# A nanobody against a plant autophagy-related protein

Our target was an autophagy-related protein from Pentapetalae: MGKAKSFKDEFTFEQRLDEATDMLAKYPDRVPVIAEKYSRTDLPVLEKKKFLVPKDMSVGHFIHILSGRLRLAPGKALFVFVKDTLPQTSCLLNSVYETYKDEDGFLYMCYSSEKTFGGVATVL

The starting nanobody, numbered sequentially along its chain, was: QLQLVESGGGLVQAGGSLRLSCTASGSTYAMGWFRQGPGKEREFVAYIITVTGGIYYADSVKGRFTISRDNAKNTLYLQMNSLKSEDTAVYYCAAIPPTPRAPRVWGKGTRVTVSS

A model of the two together, with the target as the first chain:
């Protein structure tokens, strides 16, 4: 079995744009999100990486949902990054989406067991 | 059957402006613009989700192009400012009909030539 491809590697820009457009038109109260594993983390790969997330859901609530999908033990750390930034857990998904949405209409998130991205500690 | 008619293309000097129009014969879920330059593949320019009003731009045109829609006229506009020679292309209007899983519909295109 080969290595799992990223969503952007699996689909062309037009395919991703058409998919996100259909999701946004059909579900106007939700935003389309792609959640993918950080390559260096020990966390499992999600079976399904594509989510329709309510605009009014908090980042913290979404992380809780991801923890369940990943079957993480209680207390296991889970962090979600958007373009190398760790959004506040109190932020609404719609705020994150409008700030960081891709040209193709998806919001791309990367999940990790570590608070630092890329192996170098982020100075607060 | 959803049909799209573009207009507004032409020859313009670099740094100039043009406004493209596209009239749809019926309702749409989304409308937008793509372009194909000489010897290049078709590329995304700008899009609007009709139901939500959400707007998306290619990075190459952000700050220079503005997409808008007149709902009463069922007409999509692309205001193109600060035009560059690399904006030379045939510009295609595209739309998603309000039918589930319907394929994207294309206009015939309107040519934009930006001269130095």
């Amino acid at each position: 079995m080969g290595k799992a491809k990223s969503f952007k590697d699996e689909f062309t820009f037009e395919q991703r744009l058409d998919e996100a457009t259909d999701m946004l038109a059909k579900y106007p109260d939700r935003v389309p999100v792609i959640a993918e594993k950080y390559s260096r983390t020990d966390l499992p790969v999600l079976e399904k990486k594509k989510f329709l997330v309510p605009k009014d859901m908090s980042v913290g609530h979404f992380i809780h949902i991801l923890s369940g999908r990943l079957r993480l033990a209680p207390g296991k750390a889970l962090f979600v990054f958007v373009k190398d930034t760790l959004p506040q857990t109190s932020c609404l998904l719609n705020s994150v989406y409008e700030t960081y949405k891709d040209e193709d209409g998806f919001l791309y998130m990367c999940y990790s067991s570590e608070k630092t991205f890329g192996g170098v500690a982020t100075v607060l | 059957q959803l049909q799209l008619v573009e207009s507004g293309g032409g020859l313009v000097q670099a740094g100039g402006s043009l406004r493209l129009s596209c009239t749809a014969s019926g309702s749409t879920y989304a409308m937008g613009w793509f372009r194909q330059g000489p010897g290049k593949e078709r590329e995304f320019v700008a899009y609007i989700i009709t139901v939500t009003g959400g707007i998306y731009y290619a990075d190459s045109v952000k700050g220079r192009f503005t997409i808008s829609r007149d709902n009463a006229k069922n007409t999509l506009y692309l205001q193109m400012n600060s035009l560059k020679s690399e904006d030379t292309a045939v510009y295609y209007c595209a739309a998603i009909p309000p039918t589930p899983r319907a394929p994207r519909v294309w206009g015939k295109g309107t040519r934009v030539t930006v001269s130095s």

Every structure and every effect on binding described here came from a prediction model, and none was measured in a laboratory.

## The helical face and the nearby loop

Let's begin with Y47H. Checked in silico, it looked like a downgrade from the starting design. The binder's Tyr47 had rested against Leu17 and Thr21 on a target helix, whereas the histidine design had no reliable placement. A smaller, more polar ring probably covered that surface less well.

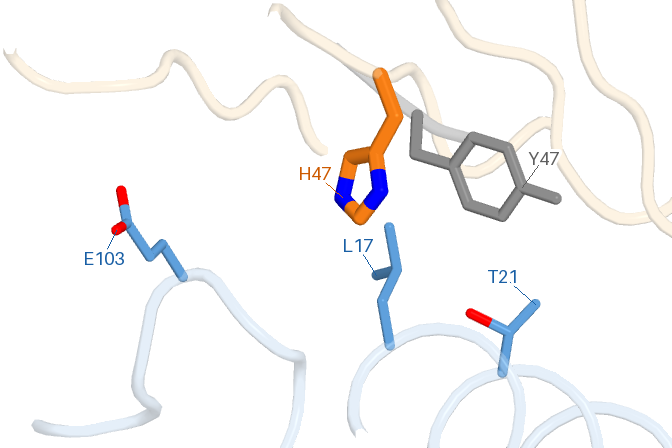
Y47H near target Leu17, Thr21 and Glu103, with the old side chain gray, the new one orange and target residues blue. These views use one predicted model apiece and draw its polar contacts as dashes; the text goes by what most predictions agree on, which may be fewer bonds.

Introducing R104F into the starting binder decreased its predicted affinity. Arg104 had formed salt bridges with the target's Glu14 and Asp18, which phenylalanine cannot do. The new complex was too uncertain to inspect, but the lost charge pairing was a likely cause.

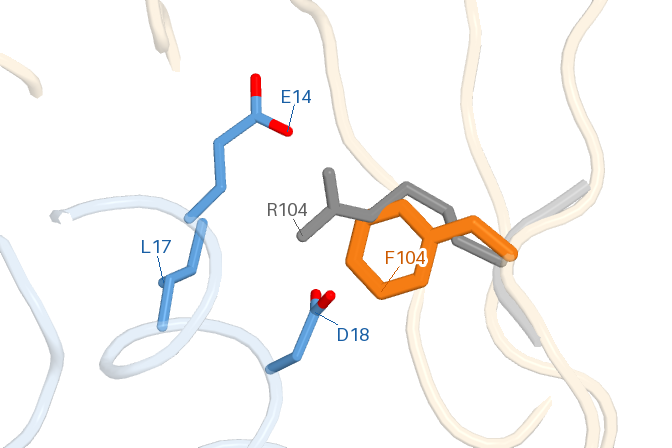
R104F laid onto the earlier pose, beside target Glu14, Leu17 and Asp18.

Carrying I49L, the binder was expected to bind worse than the start. Ile49 had sat against the target's Thr21 and Ala25, and with leucine the model could not settle on an arrangement. The two side chains differ only in branching, so this interface may have had little tolerance for a change of shape.

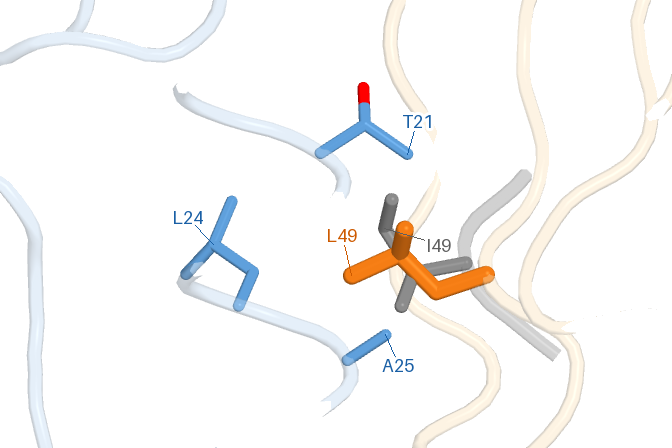
I49L beside target Thr21, Leu24 and Ala25.

Modeling suggested that, with Y29A and I49W together, the binder lost affinity. Tyr29 and Ile49 had both touched the target's Ala25, and no dependable contacts emerged for their replacements. Alanine may have left a gap, or tryptophan may have crowded the helix, but we could not separate the two.

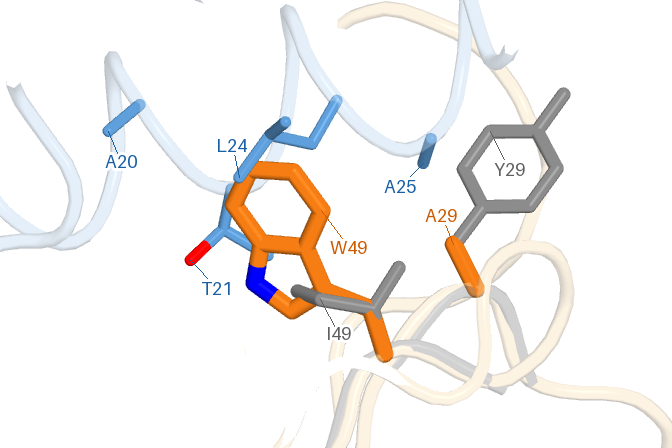
Y29A and I49W laid onto the earlier pose, near target Thr21, Leu24 and Ala25.

Next came V51F, a probable impairment according to the model. The binder's Val51 had leaned on the target's Ala25. Where phenylalanine would sit was unclear, though its rigid ring might have needed more room than the site offered.

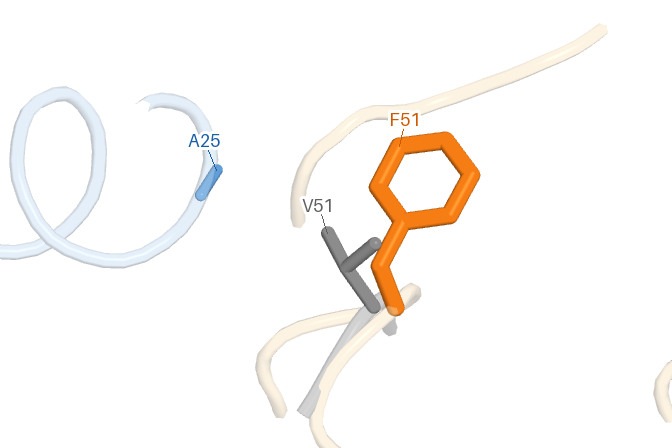
V51F beside target Ala25.

Checked computationally, Y29G with A30S looked like a step down. Tyr29 had covered the target's Ala25, while Ala30 had only grazed its Thr21. This design gave no trustworthy complex, so the lost ring, a looser backbone and the added hydroxyl all remained possible causes.

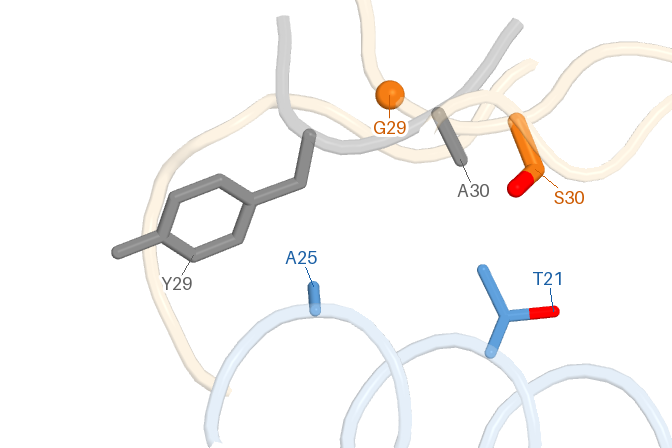
Y29G and A30S near target Thr21 and Ala25.

Introducing I49S and Y56Q lowered the computed affinity. Ile49 had contacted the helix, while the binder's Tyr56 had hydrogen-bonded to the target's Tyr97 and lain against Lys101 and Gly105 in a target loop. The new contacts were uncertain. Both mutations traded nonpolar surface for smaller polar groups, and either could have been responsible.

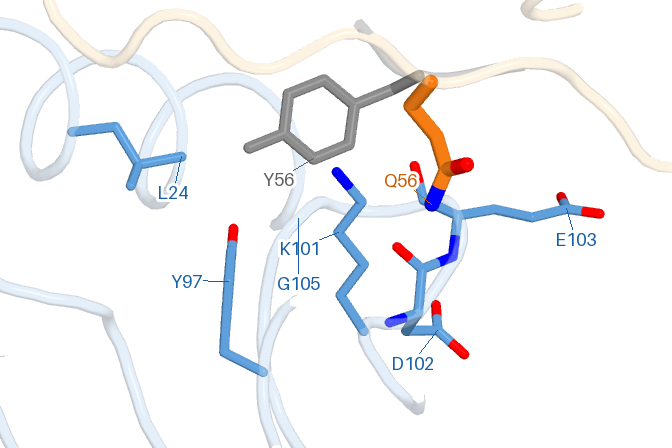
Y56Q laid onto the earlier pose, near target Tyr97, Lys101 and Gly105.

With R104Y, the binder was predicted to bind worse than the start. Like phenylalanine, tyrosine could not reproduce arginine's salt bridges to the target's Glu14 and Asp18, and it gave no convincing placement. A hydroxyl was apparently no substitute for a positive charge.

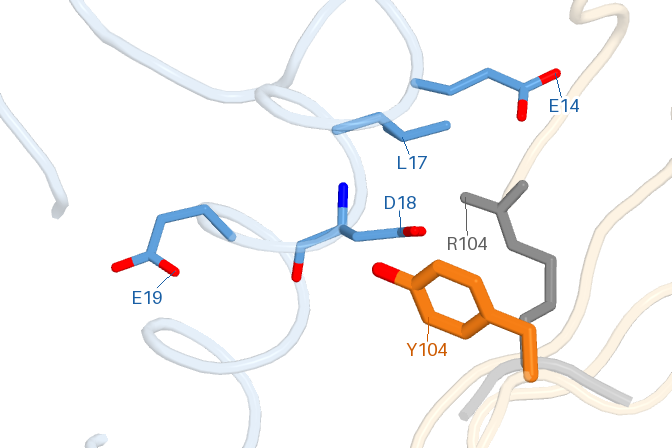
R104Y laid onto the earlier pose, near target Glu14, Leu17 and Asp18.

Modeling indicated that V51W cost the binder affinity, so the start remained the best design so far. Valine's contact with the target's Ala25 again gave way to a poorly defined complex. Together with V51F, this suggested that aromatic bulk fitted poorly here.

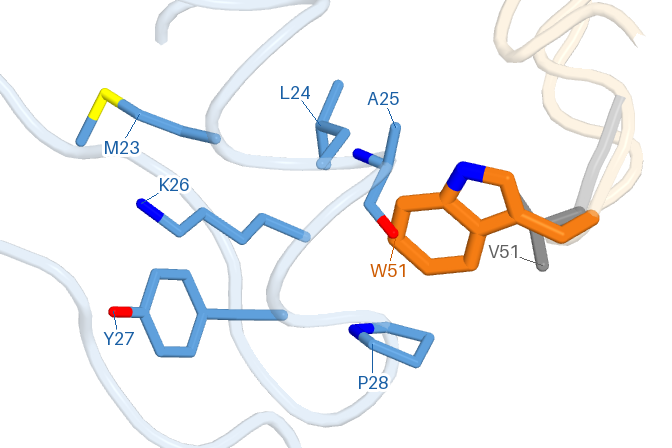
V51W laid onto the earlier pose, near target Leu24, Ala25 and Pro28.

## The target helix from Asp18 to Ala25

Then came I96R, which the model rated a large improvement. The binder's Ile96 had only brushed the target's Asp18 and Thr21. Arginine lay against Asp18 and formed salt bridges with both Asp18 and Asp22. Its length and positive charge plausibly suited these two acids, one helical turn apart. This became the best design so far, and Arg96 was carried forward.

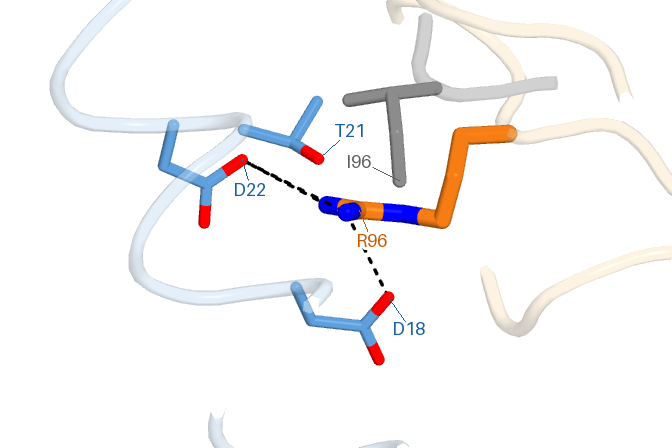
I96R beside target Asp18, Thr21 and Asp22.

Checked in silico on that background, Y29K with Y56W looked like an upgrade, and both mutations were kept. Lys29 preserved tyrosine's contact with the target's Ala25, added one with Thr21 and formed a salt bridge to Asp22. Trp56 gave up the hydrogen bond to the target's Tyr97 but stayed against Lys101 and Gly105, reached Leu17, Leu24 and Glu103, and hydrogen-bonded to the Glu103 backbone. Meanwhile, the binder's Ile55 lost its backbone hydrogen bond to Lys101. This design alone could not tell us which mutation helped.

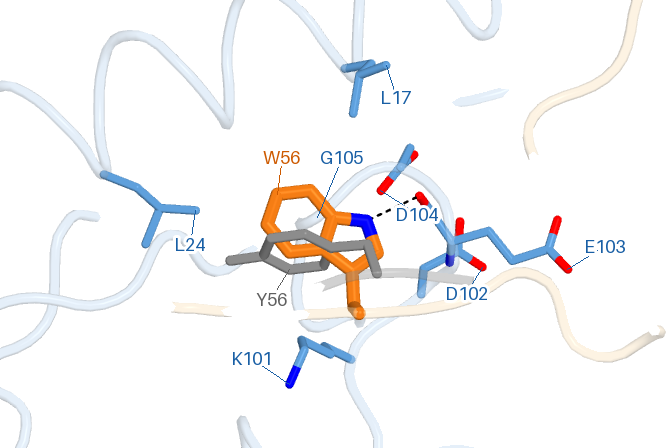
Y56W among target Leu17, Leu24, Lys101, Glu103 and Gly105.

Introducing K29V and I49D sharply decreased the predicted affinity, and neither was kept. Val29 made no stable contact, so the bridge to the target's Asp22 was gone. Asp49 scarcely reached the helix, where isoleucine had covered Thr21, Leu24 and Ala25. The binder's Trp56 also let go of the target's Lys101 and Glu103, and contacts gained elsewhere did not compensate. Both the lost bridge and a carboxylate facing a largely nonpolar patch could have contributed.

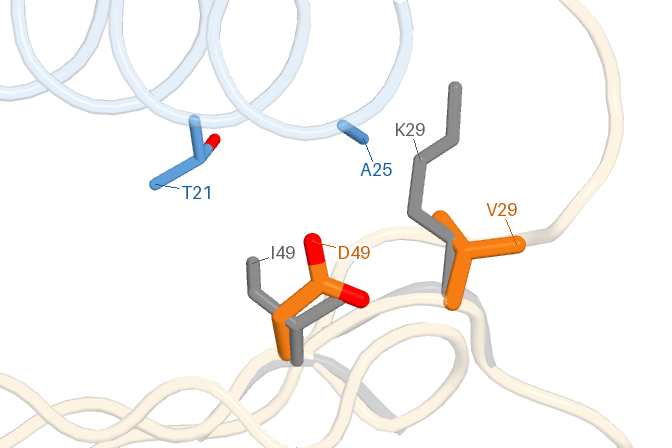
K29V and I49D near target Thr21 and Ala25, with the old binder laid onto the new pose.

## Around the target's Thr21, Leu24 and Lys101

Carrying Y47W, the binder was predicted to bind better than the best design so far, and the mutation stayed. Tyrosine had rested on the target's Leu17 and Thr21. Tryptophan kept the Leu17 contact and hydrogen-bonded to Thr21. The binder's Arg96 also gained a hydrogen bond to the target's Asp18 backbone, and Arg104 settled against Glu14. Given the earlier histidine result, position 47 seemed to favor a large aromatic surface alongside a hydrogen-bonding group.

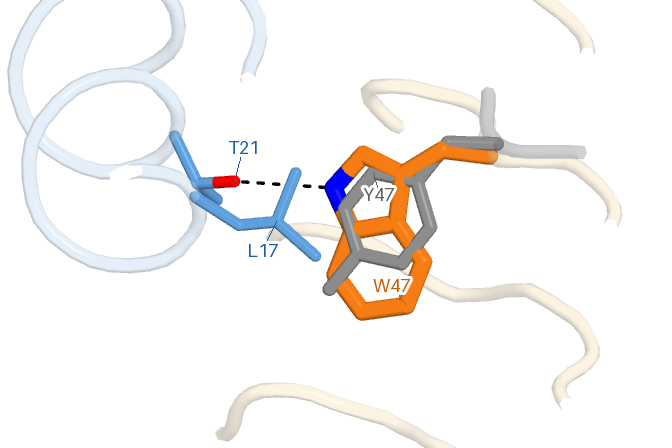
Y47W beside target Leu17 and Thr21.

Modeling suggested that, upon I55T, the binder retained about the same affinity, so isoleucine stayed. Both residues only skimmed the target's Lys101, which probably explained why a more polar side chain mattered so little.

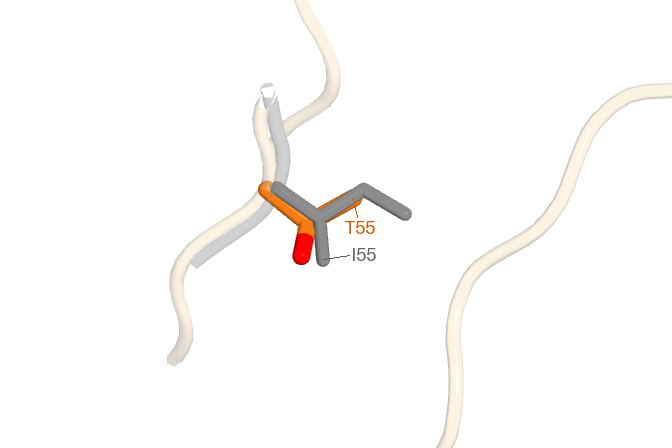
I55T, with no target residue close enough to be drawn.

I49L, now on the best design so far, was computed to be a probable wash and was not adopted. Of isoleucine's contacts with the target's Thr21, Leu24 and Ala25, leucine kept only Leu24, and the binder's Val51 lost Ala25. Recall that this mutation had set the starting design back. Perhaps the interactions added since then made the change of shape tolerable.

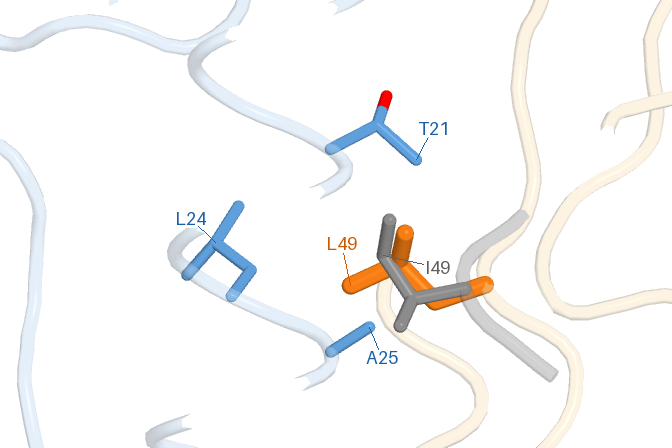
I49L near target Thr21, Leu24 and Ala25.

Checked in the model, W56Y looked like an upgrade and was carried forward. Tyrosine gave up tryptophan's contacts with the target's Leu17, Leu24 and Glu103, and the binder's Ile49 slipped off Ala25. In exchange, Tyr56 recovered its hydrogen bond to Tyr97, and the Ile55 backbone bonded to Lys101 again. Those bonds may have been worth more than broad coverage. This also hinted that Lys29 had driven the earlier paired gain, although Y29K was never tried alone.

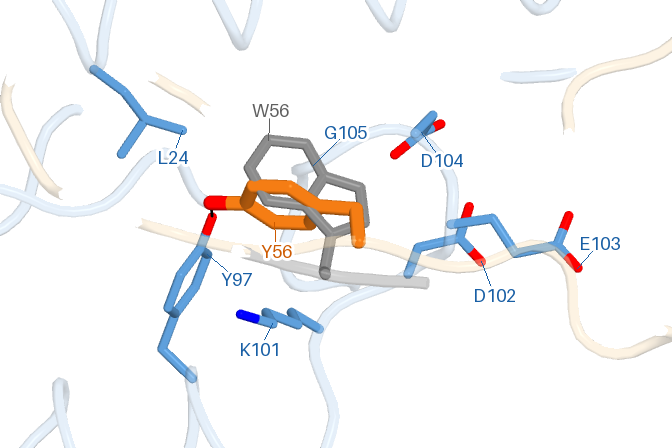
W56Y among target Leu24, Tyr97, Lys101, Glu103 and Gly105.

Introducing V51L left the predicted affinity essentially unchanged, so valine stayed. Val51 had touched the target's Ala25 and Pro28, while leucine touched only Pro28. The binder's Tyr56 gained packing against the target's Leu24 and Tyr97, which may have offset that loss.

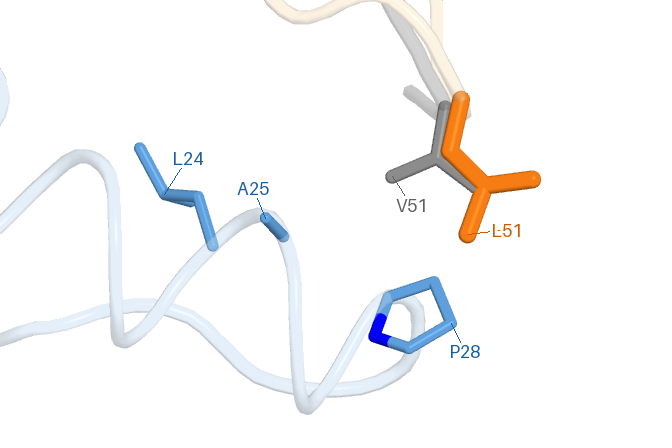
V51L beside target Leu24, Ala25 and Pro28.

## The whole interface

The best design overall carried Y29K, Y47W and I96R: QLQLVESGGGLVQAGGSLRLSCTASGSTKAMGWFRQGPGKEREFVAWIITVTGGIYYADSVKGRFTISRDNAKNTLYLQMNSLKSEDTAVYYCAARPPTPRAPRVWGKGTRVTVSS

It was predicted to bind far better than the start, and its interface was modeled with confidence.

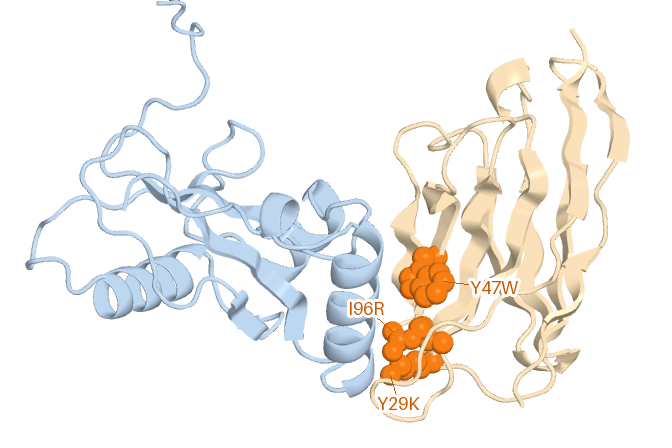
The final complex, with the target pale blue, the binder pale orange and the side chains changed by Y29K, Y47W and I96R as orange spheres.

So what did this target want? The predictions favored long, positively charged side chains along its acidic helix. The binder's Arg96 paired with Asp18 and Asp22, Arg104 with Glu14 and Asp18, and Lys29 with Asp22. Arg42, which was never varied, also bridged to Glu14.

Beside those charges, they favored tryptophan at binder position 47 against the target's Leu17 and Thr21, and aliphatic residues at 49 and 51 for the surface from Thr21 to Pro28. The binder's Phe34 and Phe44, also never varied, helped cover Leu17. At 56, tyrosine was preferred, with its hydrogen bond to the target's Tyr97, while the binder's Ile55 and Asp59 held the target loop through backbone hydrogen bonds.

The predictions argued against aromatic rings at binder positions 51 and 104, and against histidine at 47. On the less certain evidence of paired mutations, they also argued against small residues at 29 and polar, acidic or very bulky ones at 49.